# Designing a minibinder against YabP

The target is sporulation protein YabP from Eubacteriales, possibly a single domain of it: MTGQREIEHKIIIKDRKLLTVSGVKKVKSFDPKEIMLDTTKGRVTIKGRDLGVNNLNLEQSELEIEGQIDMLIYAASGSGESSKGVWEKIFK

The starting binder has 93 residues: SKEKDRLIKELMLQFALDLKALAEKRGHKKAAEKLEKVAKEVEKSPILAGSALMQKHFNEMAKQAKLIRKKDAKKARKIKHGFLRKFFDVMNQ

Computed backbone of the complex, before any changes:
Amino acid sequence: MTGQREIEHKIIIKDRKLLTVSGVKKVKSFDPKEIMLDTTKGRVTIKGRDLGVNNLNLEQSELEIEGQIDMLIYAASGSGESSKGVWEKIFK
Amino acid sequence: SKEKDRLIKELMLQFALDLKALAEKRGHKKAAEKLEKVAKEVEKSPILAGSALMQKHFNEMAKQAKLIRKKDAKKARKIKHGFLRKFFDVMNQ
């Protein structure tokens, strides 16, 4: 039984300048233009400008990210391999 | 690991000292005092990656970087960005 211990994943974006995210397993990479997070619902990439991390709360599996938020992108399960297969079918 | 913890401690100490120097140069006396206290506590403490103590000092330094005045904010952000790149690289080791 694994579902009871899984932290809910939420993203709240205020004014495209402050992003709070929960269900974070780790910060996979950081750059002021792009932050990649592993979450309980998969990898999410946040793209923007002057991005920074203001607050770490590992007990709640939360981060607070500041900056100018431009894009929020979730990776599909098996995205590299699955994405290729879908594209190949479309373009036969 | 002990090497990961050591690297985190060194990065956090450097970040605190860099921010303190900026705060002193620009007359942010309260921020400089808080950052000196952080630097002393980090230097004297075993900082374990992911620990509550690591998070406490990370959050205080990030708060002080944000409080530095508007015309100093770009310099404080640059210092913070350099620290964050290295900090998360080490956390992922």

The site spans target residues K26–P32, D50–E59 and E66, a mixture of strands and loops faced by binder helices 3 and 4. Every structure and binding effect described here is computed, not measured. Each round mutates the parent, the best design so far.

## Round 1

Problem: What follows from N59I/R77E/L84M, in helices 3 and 4?

Solution: The binder is far less likely to bind, by the model, and cannot be placed reliably. Isoleucine lacks N59's amide for hydrogen bonding to the target's L56 backbone, glutamate may repel target D50, and methionine reshapes the packing against target F30, G52 and V53. Their effects cannot be separated.

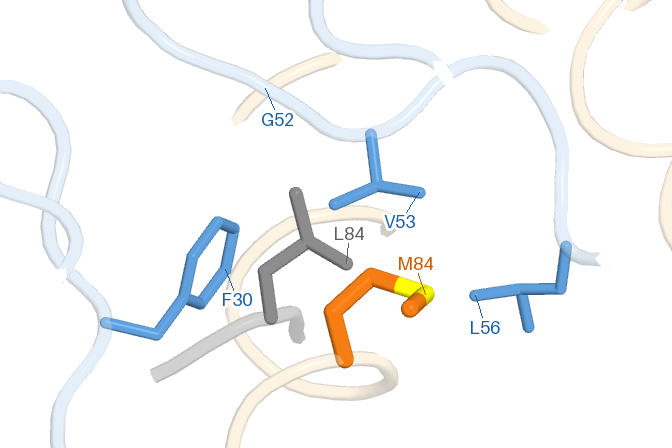
L84M beside target F30, G52, V53 and L56, with the old side chain gray, the new orange and target residues blue. Dashes in these pictures mark polar contacts in a single prediction; the text follows the consensus of the predictions, so the two can differ.

## Round 2

Problem: How does H57V, in helix 3, fare?

Solution: The modelled interaction gets weaker. Neither residue steadily touches the target, although binder R85 leaves target F30. Valine's poor helix propensity may be responsible.

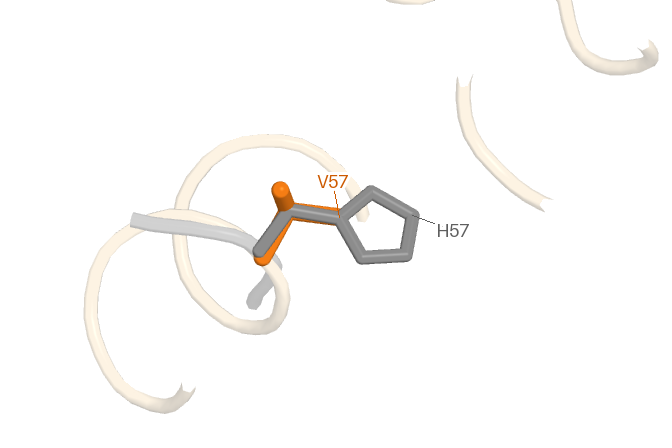
H57V, with no target residue near enough to draw.

## Round 3

Problem: What happens with G50F/M54I/F58T, in a loop and helix 3?

Solution: The combination is predicted to be very damaging. Binder F58 packs against target V53 and L56, whereas the smaller threonine reaches only L56. Binder I54 meets target L58, but F50 finds no lasting partner. Despite gains elsewhere, binder A62 and K80 lose target N54. Reduced hydrophobic coverage is one possible cause.

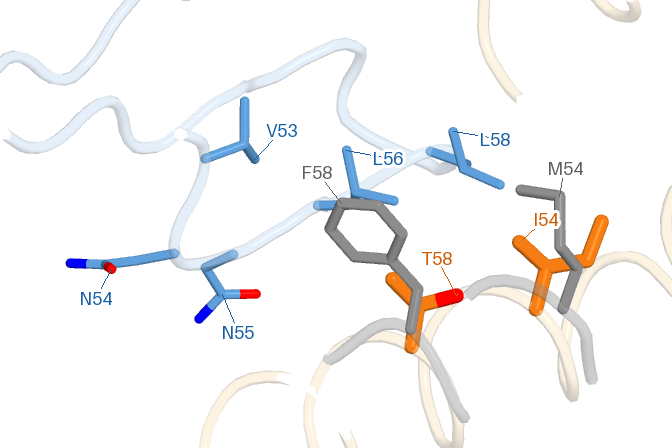
F58T and M54I near target V53–L56 and L58.

## Round 4

Problem: What does F88I do in helix 4?

Solution: The modelled interaction gets much weaker. Isoleucine retains target V27 and F30 but trades V53 and L56 for S29 and W87, while binder F87 also loses L56. The aromatic ring seems necessary to span this hydrophobic patch.

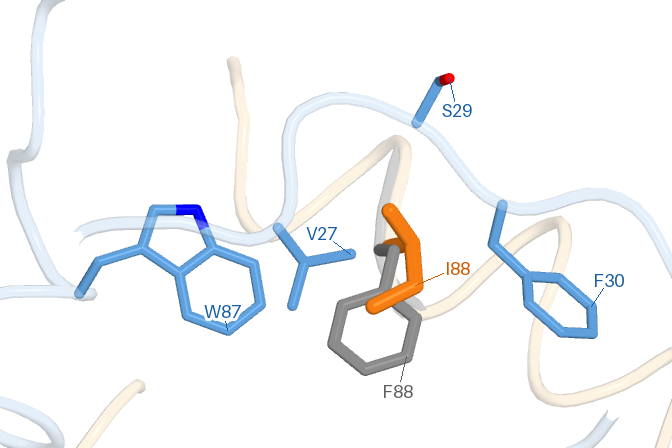
F88I near target V27, S29, F30 and W87, with the old binder laid onto the new pose.

## Round 5

Problem: How does L67E/R77F, in helices 3 and 4, compare?

Solution: Binding becomes far less likely, by the model, and no dependable arrangement emerges. Binder R77 lies against target D50, while L67 has no regular target contact. Either replacing arginine or putting a charge where leucine may support the fold could be costly.

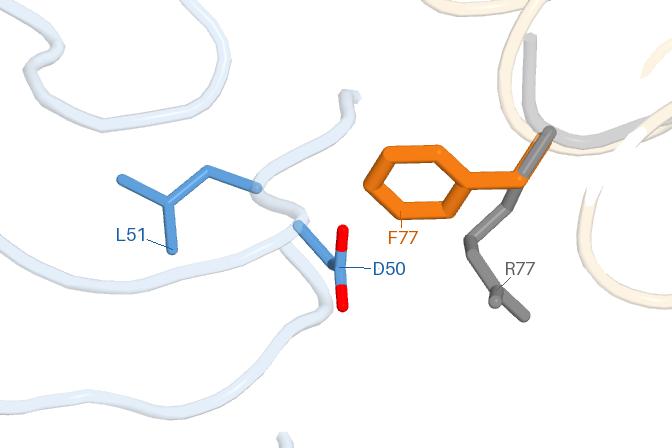
R77F overlaid on the parent's pose, beside target D50 and L51.

## Round 6

Problem: What comes of R69M/R85K, in helices 3 and 4?

Solution: The pair is predicted to be advantageous and enters the parent. Position 69 stays off the interface. Binder R85 packs against target F30 and P32 and pairs with D31, whereas lysine only grazes F30 and D31. A new salt bridge between binder K66 and target E66 may help, but neither mutation can be credited individually.

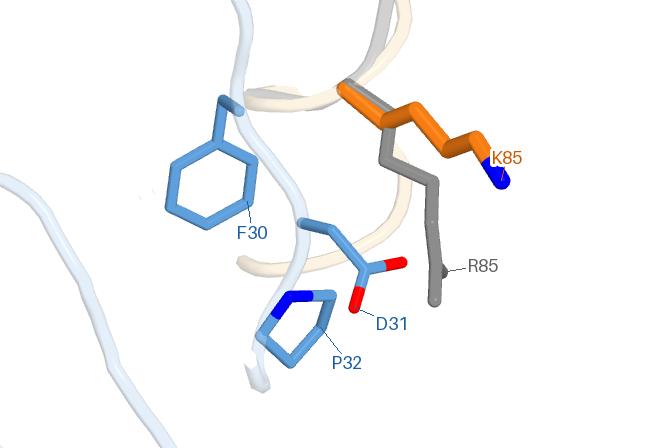
R85K beside target F30, D31 and P32.

## Round 7

Problem: What is the effect of L48K/L84Q, in a loop and helix 4?

Solution: The modelled interaction weakens. Binder position 48 has no persistent target contact either way. Glutamine keeps leucine's packing on target F30 and V53 and hydrogen bonds to the V53 backbone, but loses G52. Binder K80 also loses its hydrogen bond to target N54.

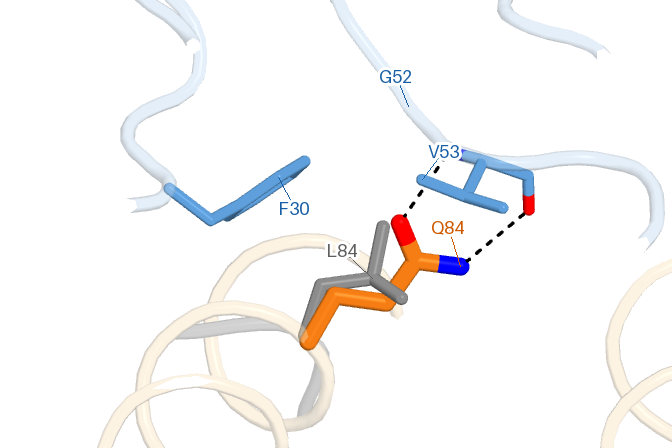
L84Q beside target F30, G52 and V53.

## Round 8

Problem: How does M54L/N92H, in helices 3 and 4, perform?

Solution: This variant is much less likely to bind, by the model, and its placement is uncertain. Binder M54 only brushes target L56 and L58, while N92 hydrogen bonds to the target backbone at V27 and K28. Histidine may fit that backbone poorly, though M54L could contribute.

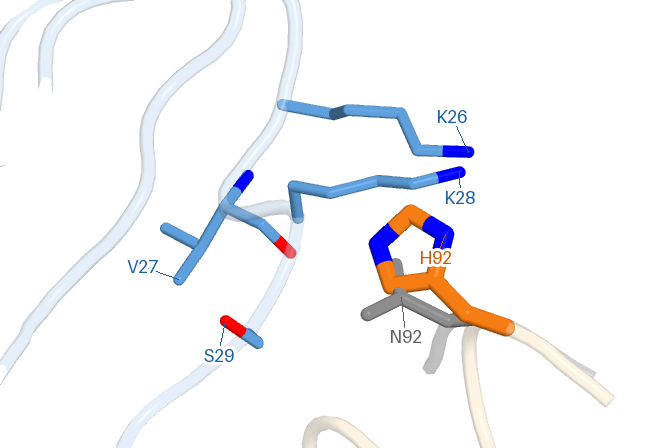
N92H overlaid on the parent's pose, near target K26–S29.

## Round 9

Problem: What does L84Q do alone?

Solution: It is predicted to be damaging. Again glutamine gains the target's V53 backbone and gives up G52, while binder K80 releases target N54. In this parent, the new hydrogen bond apparently fails to offset those losses.

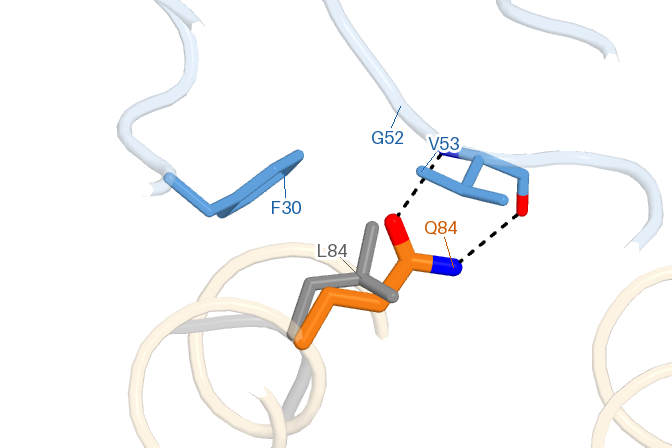
L84Q with target F30, G52 and V53.

## Round 10

Problem: What does R77F do alone?

Solution: The modelled interaction gets stronger, so F77 is carried forward. Arginine's salt bridge to target D50 disappears, but phenylalanine packs on both D50 and P32, while binder H81 leaves D50. Covering proline may be worth more than an exposed charge pair. This casts suspicion on L67E in round 5, although the parent differs.

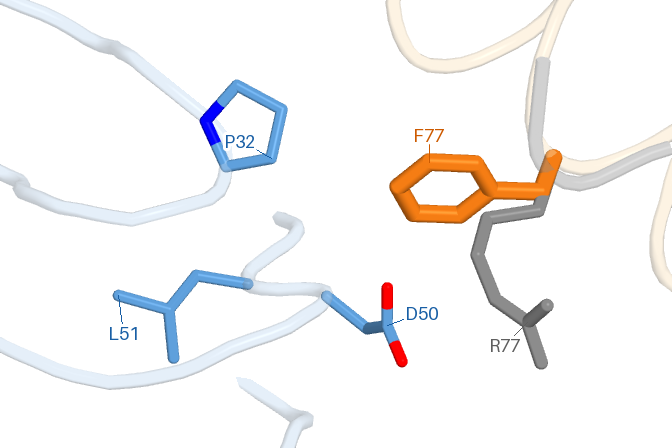
R77F beside target P32, D50 and L51.

## Round 11

Problem: What results from Q55L/F88S, in helices 3 and 4?

Solution: The model finds binding far less likely and settles on no reliable complex. Leucine cannot reproduce Q55's side-chain hydrogen bond to the target's L58 backbone. Serine removes the ring covering target V27, F30 and V53. Both losses could matter, and the second echoes round 4.

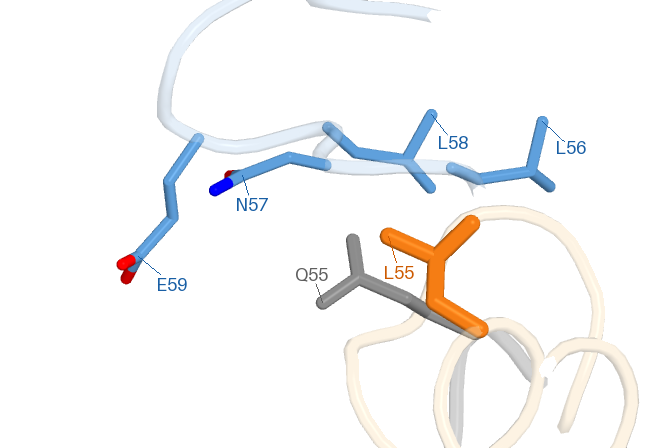
Q55L overlaid on the parent's pose, near target L56–E59.

## Round 12

Problem: How does the loop mutation L48K fare alone?

Solution: It is predicted to be severely damaging. Neither side chain holds a target contact, so the contacts leave this unexplained. Leucine may support the binder's own structure.

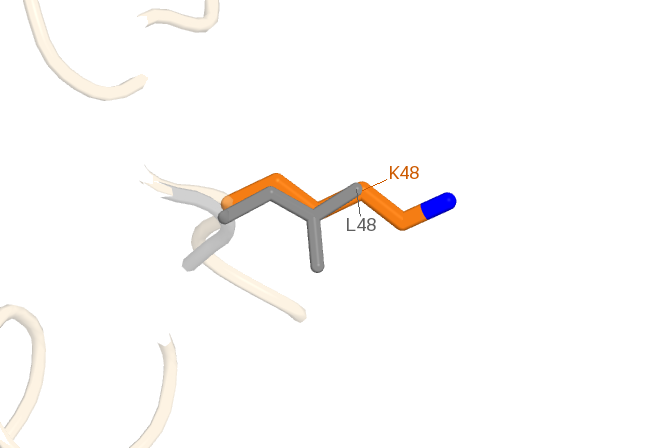
L48K, with no target residue within drawing range.

## Round 13

Problem: What happens with K80R/K85I/F87L, all in helix 4?

Solution: Predicted binding becomes far less likely, with no trustworthy docking arrangement. In the parent, K80 hydrogen bonds to target N54, K85 skims target F30, and F87 rests on target L56. Altered hydrogen-bond geometry, lost charge or a smaller hydrophobic group could each contribute.

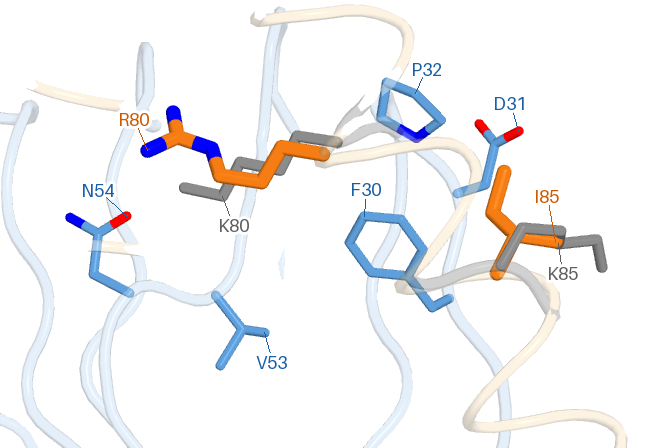
K80R and K85I overlaid on the parent's pose, near target F30–P32, V53 and N54.

## Round 14

Problem: How does A52P/L84Q, in helices 3 and 4, compare?

Solution: The modelled interaction gets weaker. Binder position 52 stays clear of the target, and Q84 again bonds to the target's V53 backbone. Binder K85 gains a salt bridge with target D31, but K80 and N92 lose hydrogen bonds to target N54 and K28, respectively. Any cost from proline is inseparable from glutamine's.

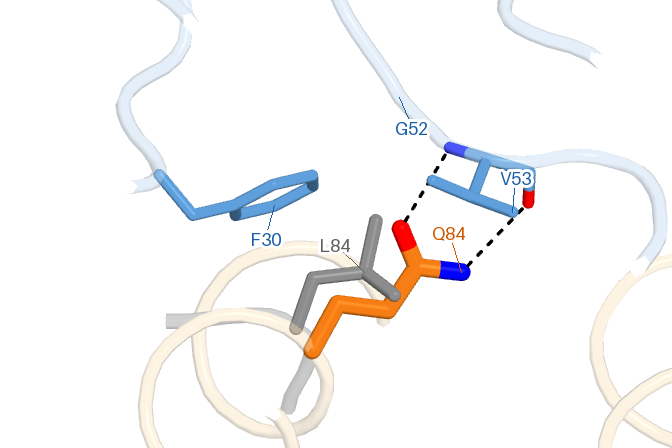
L84Q near target F30, G52 and V53.

## Round 15

Problem: What does N92D do at the end of helix 4?

Solution: The change is predicted to be highly damaging, leaving the binder's position unresolved. Asparagine packs on target K26 and hydrogen bonds to the backbone of V27 and K28. Aspartate is similar in size but lacks the amide donor, which suggests that hydrogen bonding matters more here than attraction to the target's lysines.

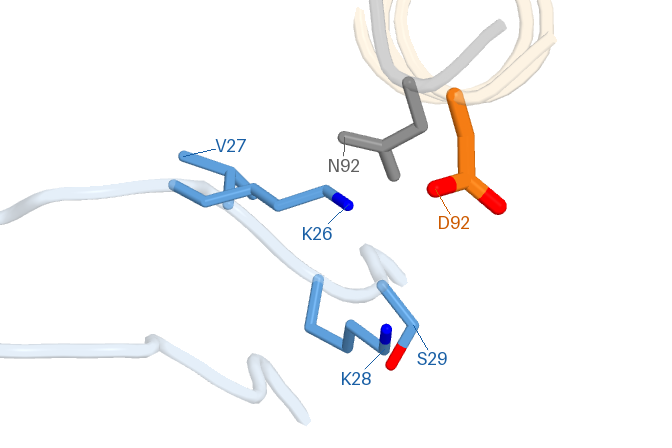
N92D overlaid on the parent's pose, beside target K26–S29.

## Round 16

Problem: What follows from H28V/E33K/L84Q, in a loop, helix 2 and helix 4?

Solution: The variant is more likely to bind, by the model, and all three mutations are kept. Binder positions 28 and 33 remain off the interface. Q84 bonds to the target's V53 backbone as before, but now K80 does too, while retaining target N54. Binder F77 gains target L51 and H81 gains target D31, though N92 loses target K28. The distant mutations may indirectly help accommodate glutamine, but none is isolated here.

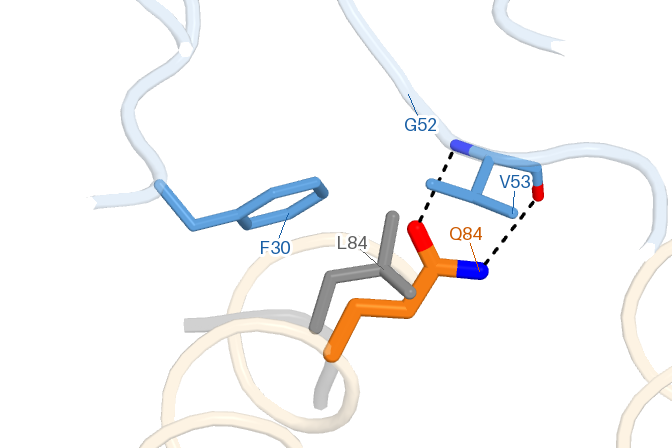
L84Q alongside target F30, G52 and V53.

## The resulting design

The best design comes from round 16 and carries H28V/E33K/R69M/R77F/L84Q/R85K. It has a confidently modelled interface and is predicted to be far more likely to bind than the start.

Its sequence is: SKEKDRLIKELMLQFALDLKALAEKRGVKKAAKKLEKVAKEVEKSPILAGSALMQKHFNEMAKQAKLIMKKDAKKAFKIKHGFQKKFFDVMNQ

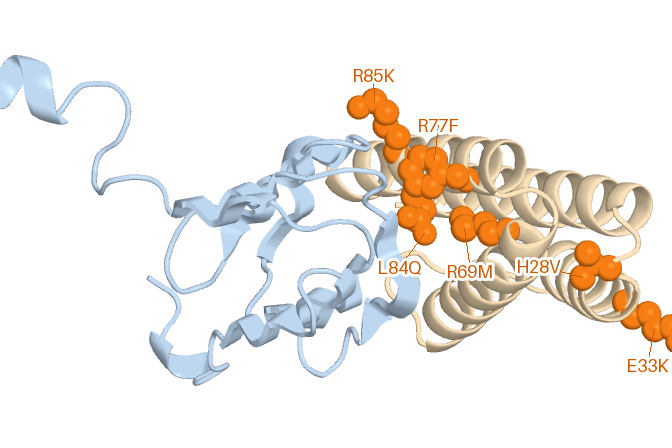
The whole final complex, with the target pale blue, the binder pale orange and side chains that differ from the start as orange spheres.

## What this target wants

The predictions favor large hydrophobic side chains over target V27, F30, V53 and L56. Binder F88 has the clearest support, with F58 and F87 alongside it. Binder F77 and H81 cover the region around target P32.

Around this patch, the models favor hydrogen bonds to the target backbone: binder Q55 to L58, N59 to L56, K80 to V53 and N92 to V27. Binder K66 and K85 complement target E66 and D31. Position 84 depends on context: glutamine beats leucine only in the company of H28V/E33K, where K80 keeps its bond to target N54.

The predictions argue against shrinking F88 or making N92 acidic. They also disfavor L48K and H57V, showing that positions without steady target contacts cannot be assumed free to change.